Client: My target is the sporulation protein YabP from Eubacteriales: MENEKRGALALENDRLTVTSVSKVISSGDKSIVLMQNKETLTITGEGLSVTEINLDSGRLSATGRVKEIRFSETLTKAGLIKKIFK

The starting binder is this antibody Fv: VH: EVKLQESGPSLVKPSQTLSLTCSVTGDSVTDDMWSWIRQFPGNRLEYMGFVYVNNYTSYNPSLKSRISITRDTSKNQYYLDLNSVTTEDTAVYYCANGSLQYWGQGTTVTVSS VL: DIELTQSPATLSVTPGNSVSISCRASQSLVSDSGRNALFWYQQKSHESPRLLIKYASTLESGIPSRFSGSGSGTDFTLSINSVETEDLAVYFCQQSQSTPKTFGGGTKLEIK

The two are predicted to dock like this:
Amino acid sequence: MENEKRGALALENDRLTVTSVSKVISSGDKSIVLMQNKETLTITGEGLSVTEINLDSGRLSATGRVKEIRFSETLTKAGLIKKIFK
Amino acid sequence: EVKLQESGPSLVKPSQTLSLTCSVTGDSVTDDMWSWIRQFPGNRLEYMGFVYVNNYTSYNPSLKSRISITRDTSKNQYYLDLNSVTTEDTAVYYCANGSLQYWGQGTTVTVSS
Amino acid sequence: DIELTQSPATLSVTPGNSVSISCRASQSLVSDSGRNALFWYQQKSHESPRLLIKYASTLESGIPSRFSGSGSGTDFTLSINSVETEDLAVYFCQQSQSTPKTFGGGTKLEIK
């Protein structure tokens, strides 16, 4: 069965690895935007290049210089409805 | 419901390029990962590759530089191009989404002179 | 590439009996999330493959409960409890742990 693992992020030198990736929203040399579980991660940097995407295992790998990693909660349509009725 | 349908020639001559189209309904080609799989005589299945966001592609190394998978978001279609085919490329070709949950019906391609 | 070895190649069964199909991987299929990236498909004659089991043991929506999957790491089993005549098909395992995705060689289920 599925494990309740939180996503992880590892940055070593010029290599970035992100786990529990459910979707990649956009990617470019200056930014990568993806969903890790229910959170949106915005990775900002220079020379970013995605080297692997495997959504069945939930892995994304990239190279390049990372400047900032921003986490923000993403509200789904269902999540918004729950918030209103609480 | 997501539906996929392959189209293209059923006969291709050796050394030519095999070109197939997958038409997608019920989902946007932009929003998901889209795959090609082929099935050889004798039932062996081979995953060929996918195209995803920002035209990111990943290809089976066994196909090396012969394969190209592209998409046209305005037509909601994605494509397979396989260069320099031989009789060993004779197979049923399937399009499918990234999780391989939704498959097209498959199209038989014969490579023969 | 991760190689998947299925056994047996062919299996013949009388309706109402149960069967098991084995899939062995050349490497562990445990993903970073802790799930086994192993999937089972059914392919009937002249049809495309149909997803049965996700992540080794999760039954796909709309699939009869007589189908089940088990196993972890490198050894996996598809079980069909009380086989029905409509289960005549070739069954494939498929891994998504490592690129490229690969399939097992298939197991043909014949109904006596």

How does it sit on the target?

Consultant: Every structure and outcome here is predicted by computation, not measured. Numbering is sequential along each chain, not by an antibody scheme.

Heavy-chain CDR-H2 lies against the target's strands. Its Tyr52 and Asn54 hydrogen-bond to the backbone of target Val24 and Ser27, respectively, while heavy-chain Met33, Tyr52, Val53 and Tyr56 together cover target Val24, Val50, Ile53 and Leu55. Light-chain Phe39, Tyr55, Ser96 and Lys101 surround Asp56 in a target loop, and the backbone of light-chain Ser96 and Gln97 bonds to target Asn54.

Client: Take the residues bonded to the backbone of target Val24 and Ser27. Does heavy-chain Tyr52Phe + Asn54Met strengthen binding?

Consultant: No, predicted binding gets far weaker, and the variant has no reliable placement. Both edits remove hydrogen-bonding groups, which may unseat the loop, but their effects cannot be separated. The starting design remains the reference, meaning the best so far, on which each trial builds.

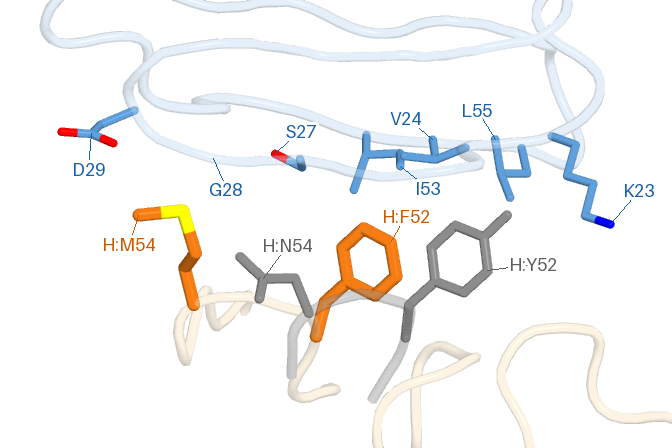
Heavy-chain Tyr52Phe + Asn54Met near target Val24, Ser27, Ile53 and Leu55, with old side chains gray, new ones orange and target residues blue. Each close-up shows one of several predicted models, with close polar atoms joined by dashes; only those that persist from model to model count as bonds in the text.

Client: Heavy-chain Ser99 grazes target Asp56, and light-chain Thr58 has no lasting contact. Is heavy-chain Ser99Leu + light-chain Thr58Pro a poorer binder than the reference?

Consultant: Yes, a poorer one in the prediction. The leucine still only grazes Asp56 and the proline stays unengaged. Heavy-chain Met33 gains contact with target Ile53, and the light-chain Gln97 backbone with target Arg59, so the contacts do not explain the decline.

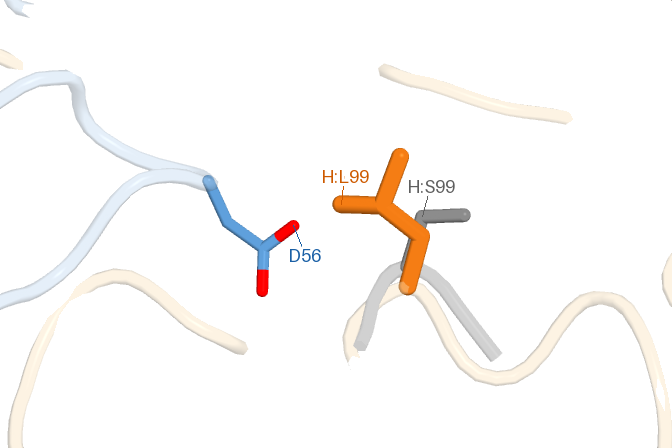
Heavy-chain Ser99Leu beside target Asp56.

Client: Light-chain Gly34 and Ser98 brush target Lys5 and Asn54, respectively. Is it true that light-chain Gly34Val + Ser98Asp would leave binding unaffected?

Consultant: No, modelled binding would drop. The valine makes no stable contact, while the aspartate forms a salt bridge with target Arg59 but sits near negatively charged target Glu52. Repulsion may cancel the attraction, and valine may strain a loop suited to glycine.

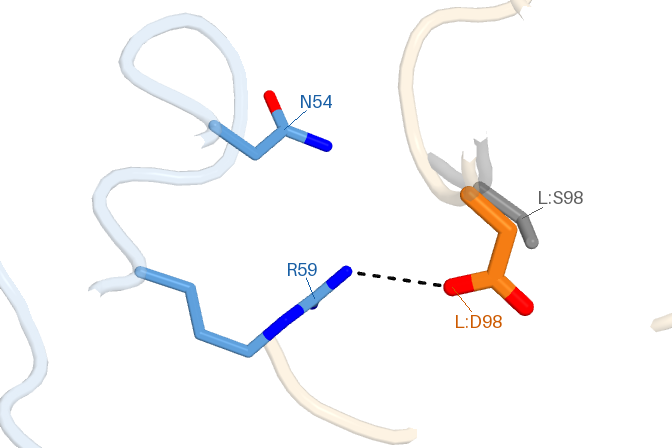
Light-chain Ser98Asp with target Asn54 and Arg59.

Client: Heavy-chain Phe50 just reaches target Ile53, and light-chain Ser96 bonds to target Asn54 and Asp56. Suppose heavy-chain Phe50Ile + light-chain Ser96Thr were present. Would this become a poorer binder?

Consultant: Yes, it is predicted to be far poorer, with no dependable bound arrangement. Threonine's extra methyl might crowd the site around Asp56, or the lost ring might have supported the binder's loops.

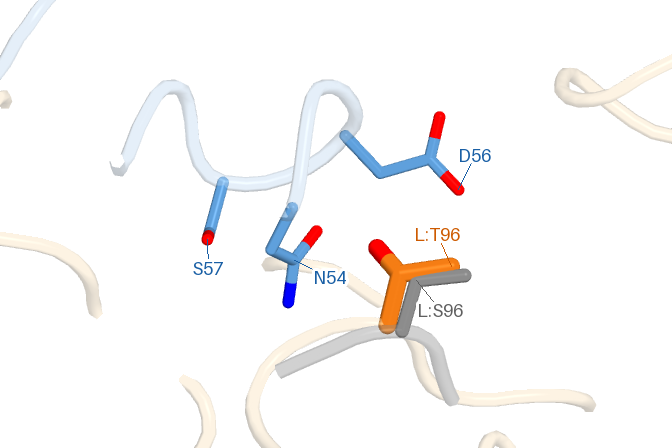
Light-chain Ser96Thr, laid onto the earlier design's pose, with target Asn54, Asp56 and Ser57.

Client: Heavy-chain Val53 rests on target Val24, and light-chain Arg35 skims target Glu2 and Asp56. Does heavy-chain Val53Phe + light-chain Arg35Lys strengthen binding?

Consultant: No, computed binding gets much weaker. The phenylalanine reaches target Ile25 as well as Val24, but the lysine holds no contact, and heavy-chain Asn54 loses its bond to target Ser27. The bulkier ring may push CDR-H2 out of position.

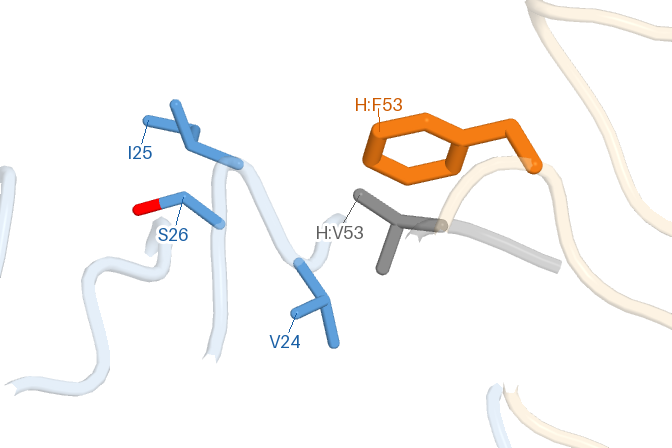
Heavy-chain Val53Phe with target Val24, Ile25 and Ser26.

Client: Light-chain Ser98 lies at the fringe of target Asn54. Is the Ser98Lys variant a poorer binder than the reference?

Consultant: No, it is predicted to be equivalent. Lysine makes the same glancing contact, and its charge apparently finds no partner. The reference stays.

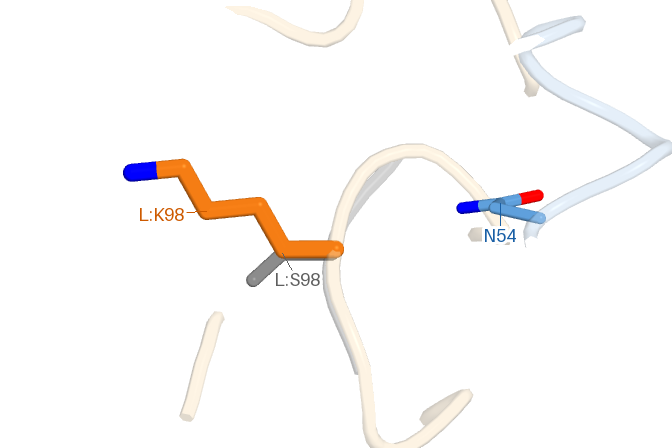
Light-chain Ser98Lys beside target Asn54.

Client: Light-chain Asp32 touches target Thr19 and forms a salt bridge with target Arg59, while light-chain Tyr55 bonds to the backbone of target Asp56. Is it true that light-chain Asp32Phe + Tyr55Ser would leave binding unaffected?

Consultant: No, expected binding would drop sharply, and the complex cannot be modelled with confidence. Serine is probably too short to replace the tyrosine's bond, and phenylalanine may be too bulky for its site. Either could be responsible.

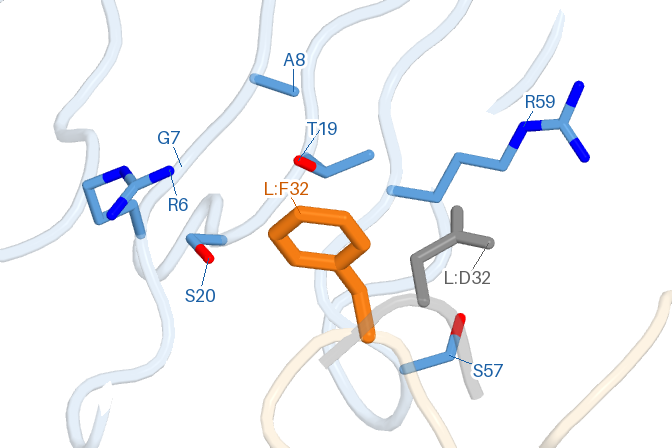
Light-chain Asp32Phe among target residues including Thr19, Ser57 and Arg59.

Client: Next to that aspartate, light-chain Ser33 brushes target Lys5. Suppose light-chain Asp32Pro + Ser33Gly were present. Would the binder become poorer?

Consultant: No, it is modelled as about as good as before, so the reference stays. Proline keeps the Thr19 contact without the salt bridge, glycine has no regular partner, and heavy-chain Tyr56 gains contact with target Glu52. This suggests the bridge to Arg59 is dispensable.

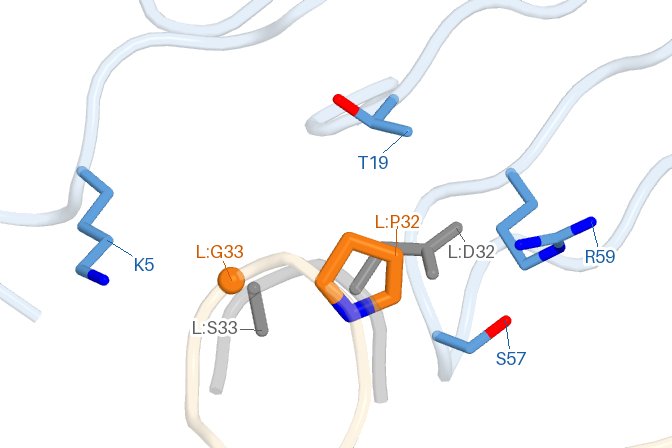
Light-chain Asp32Pro + Ser33Gly with target Lys5, Thr19, Ser57 and Arg59.

Client: Heavy-chain Met33 and Tyr52 both lean on target Leu55, and the tyrosine also engages target Val24 and Ile53. Does heavy-chain Met33Tyr + Tyr52Leu strengthen binding?

Consultant: No, predicted binding gets far weaker, with no trustworthy pose. Leucine cannot make the tyrosine's bond to the Val24 backbone, a plausible cause, though a ring at position 33 could also crowd Leu55.

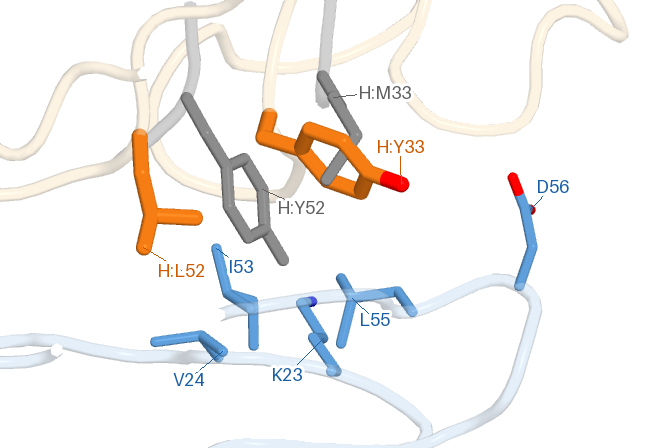
Heavy-chain Met33Tyr + Tyr52Leu near target Val24, Ile53 and Leu55.

Client: Heavy-chain Gly98 scarcely reaches target Asp56. Is the Gly98Ser variant a poorer binder than the reference?

Consultant: Yes, it is computed to be poorer. Serine's contact is just as marginal, and light-chain Phe39 no longer rests against Asp56. Even a small side chain here seems to disturb the fit around that aspartate.

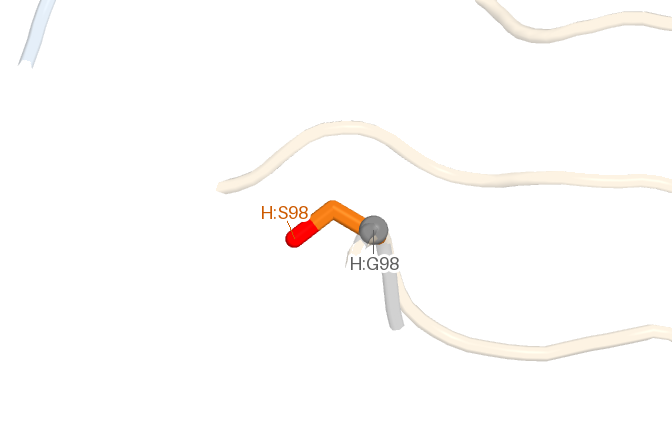
Heavy-chain Gly98Ser, with no target residue close enough to be drawn.

Client: Heavy-chain Asn54 bonds to the backbone of target Ser27. Is it true that Asn54Ser would leave binding unaffected?

Consultant: No, predicted binding would rise. Serine keeps the hydrogen bond and also nestles against Ser27, probably because a shorter side chain allows a closer approach. This variant becomes the reference.

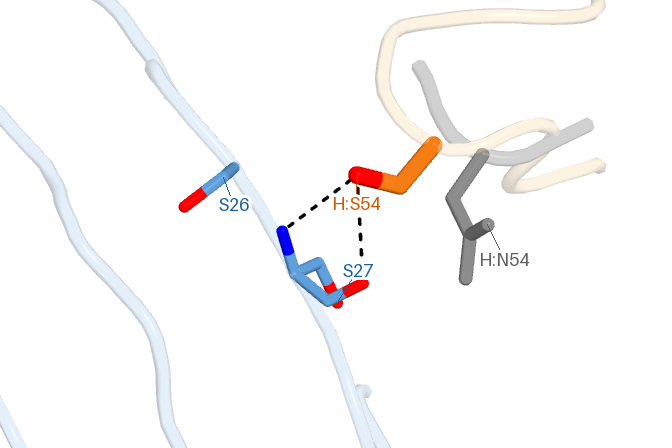
Heavy-chain Asn54Ser with target Ser26 and Ser27.

Client: Heavy-chain Tyr56 lies on target Val50 and Ile53, and light-chain Gly34 now has no consistent contact. Suppose heavy-chain Tyr56Ile + light-chain Gly34Ser were present. Would the binder become poorer?

Consultant: No, it is expected to be about as good, and the edits are not kept. Isoleucine holds Val50 and trades Ile53 for target Ser27, while the serine stays unengaged. Heavy-chain Phe50 settles onto Ile53 and light-chain Tyr55 gains a bond to target Asp56, which may compensate.

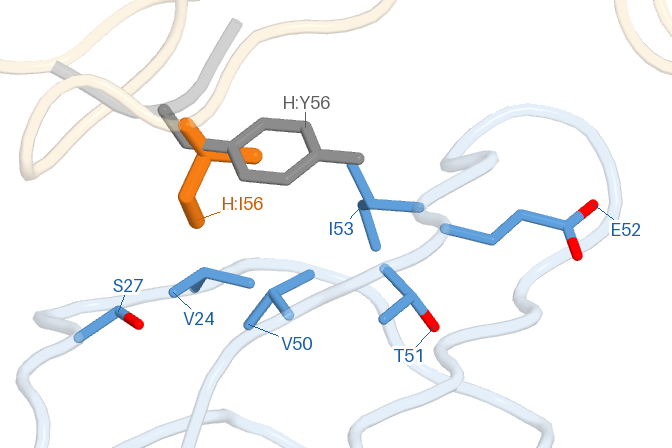
Heavy-chain Tyr56Ile near target Ser27, Val50 and Ile53.

Client: Heavy-chain Met33 sits against target Leu55. Does Met33Ile strengthen binding?

Consultant: No, modelled binding stays about the same. Isoleucine also meets Leu55, so either medium-sized hydrophobic side chain seems to serve. The reference keeps methionine.

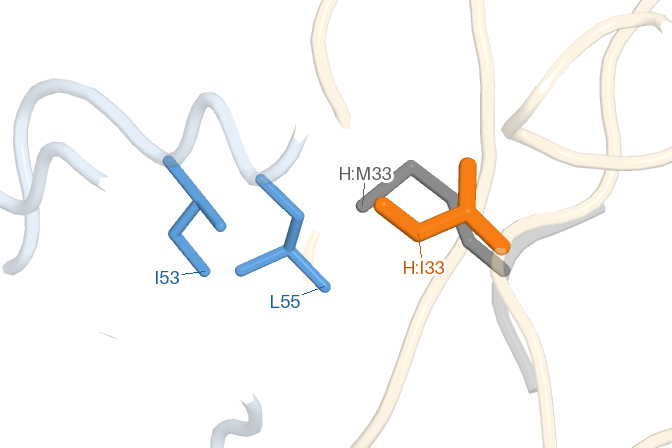
Heavy-chain Met33Ile with target Ile53 and Leu55.

Client: Return to light-chain Ser98, which grazes target Asn54. Is the variant with Ser98Asp alone a poorer binder than the reference?

Consultant: No, an equivalent one by prediction, so serine stays. The aspartate again pairs with target Arg59 while close to target Glu52, and the effects may cancel. That casts suspicion on light-chain Gly34Val in the earlier pairing, although the reference has since changed.

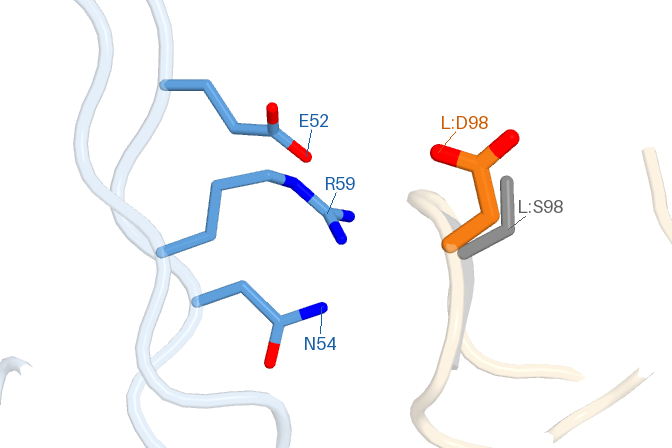
Light-chain Ser98Asp with target Glu52, Asn54 and Arg59.

Client: Heavy-chain Tyr56 covers target Val50 and Ile53, and light-chain Thr99 only skims target Glu52. Is it true that heavy-chain Tyr56Phe + light-chain Thr99Asn would leave binding unaffected?

Consultant: No, computed binding would rise. Phenylalanine lies along target Val50, Thr51, Glu52 and Ile53. Asparagine hydrogen-bonds to the Ile53 backbone and to target Asn54, against which it also rests. The ring may fit more snugly without its hydroxyl, and the amide may reach partners that threonine cannot. Neither edit can be credited alone, and both enter the reference.

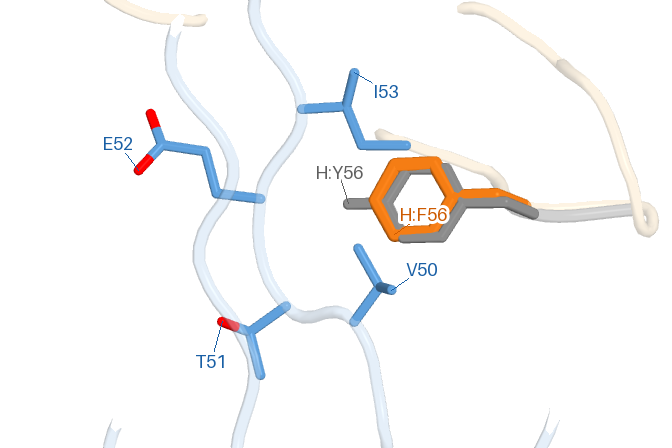
Heavy-chain Tyr56Phe with target Val50, Thr51, Glu52 and Ile53.

Client: Heavy-chain Phe50 lightly touches target Ile53, and light-chain Ser31 rests on target Ser57. Suppose heavy-chain Phe50Trp + light-chain Ser31Thr were present. Would the binder become poorer?

Consultant: Yes, far poorer in the prediction. Tryptophan presses on Ile53 and threonine keeps Ser57, but heavy-chain Ser54 loses its close fit against target Ser27, and heavy-chain Phe56 comes off target Thr51 and Glu52. The larger ring may displace its neighbours, though threonine could contribute.

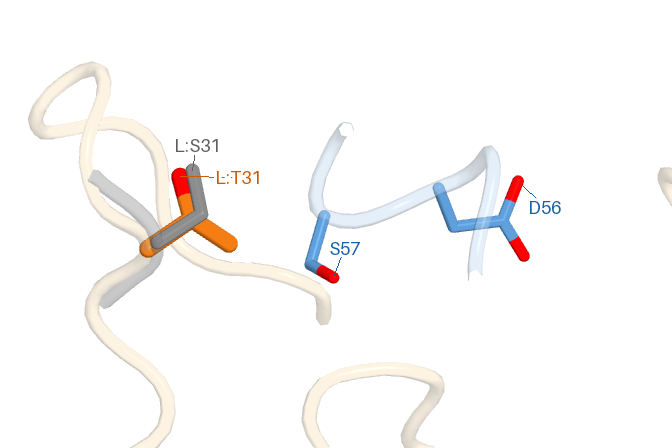
Light-chain Ser31Thr with target Asp56 and Ser57.

Client: Heavy-chain Tyr52 bonds to the backbone of target Val24, and light-chain Asp32 pairs with target Arg59. Does heavy-chain Tyr52Phe + light-chain Asp32Asn strengthen binding?

Consultant: No, predicted binding gets much weaker. The ring still covers target Val24, Ile53 and Leu55, and asparagine still meets target Thr19, but the hydrogen bond and salt bridge are gone. Since the variant with light-chain Pro32 tolerates losing that bridge, the missing tyrosine hydroxyl is the likelier cause.

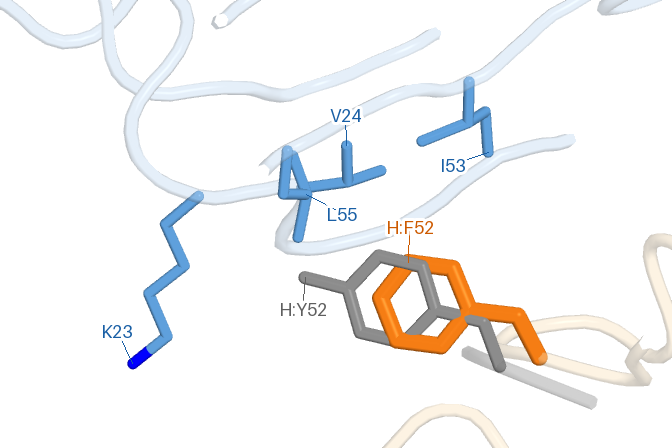
Heavy-chain Tyr52Phe with target Lys23, Val24, Ile53 and Leu55.

Client: Which design is best overall?

Consultant: The one carrying heavy-chain Asn54Ser + heavy-chain Tyr56Phe + light-chain Thr99Asn. It is predicted to bind far better than the start, with a confidently modelled interface. Its sequence is: VH: EVKLQESGPSLVKPSQTLSLTCSVTGDSVTDDMWSWIRQFPGNRLEYMGFVYVSNFTSYNPSLKSRISITRDTSKNQYYLDLNSVTTEDTAVYYCANGSLQYWGQGTTVTVSS VL: DIELTQSPATLSVTPGNSVSISCRASQSLVSDSGRNALFWYQQKSHESPRLLIKYASTLESGIPSRFSGSGSGTDFTLSINSVETEDLAVYFCQQSQSNPKTFGGGTKLEIK

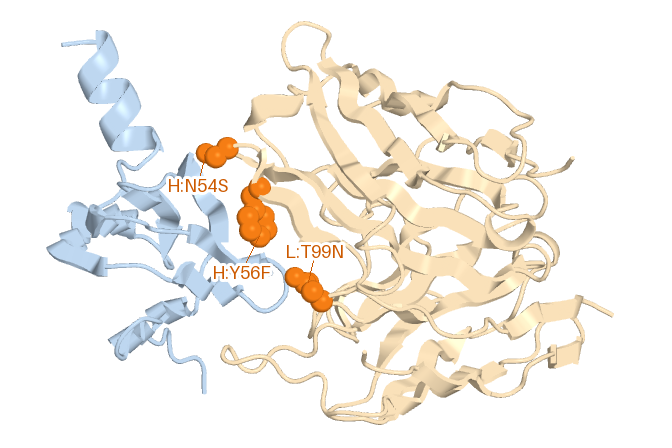
The whole final complex, with the target pale blue, the binder pale orange and side chains that differ from the start as orange spheres.

Client: What does this target want from a binder?

Consultant: The predictions favor hydrogen bonds to the backbone of its strands, with close hydrophobic cover alongside. On the heavy-chain side, that means Tyr52 with its hydroxyl at target Val24, a small polar Ser54 at target Ser27, a nonpolar side chain at position 56, phenylalanine in the best design, and methionine or isoleucine at position 33 against target Leu55.

On the light-chain side, they favor polar partners for target Asn54 and Asp56. Asn99 and the backbone of Ser96 and Gln97 serve the former, while Tyr55, Ser96 and positively charged Lys101 serve the latter. Salt bridges to target Arg59 appear to add little, and light-chain position 98 accepts either charge.

They argue against replacing heavy-chain Tyr52 or giving heavy-chain Gly98 a side chain. Larger rings at heavy-chain positions 50 and 53, threonine at light-chain 96 and valine at light-chain 34 also look risky, though of all these warnings only the one about Gly98 rests on an isolated edit. Above all, they disfavor bulk that gains a contact while dislodging its neighbours.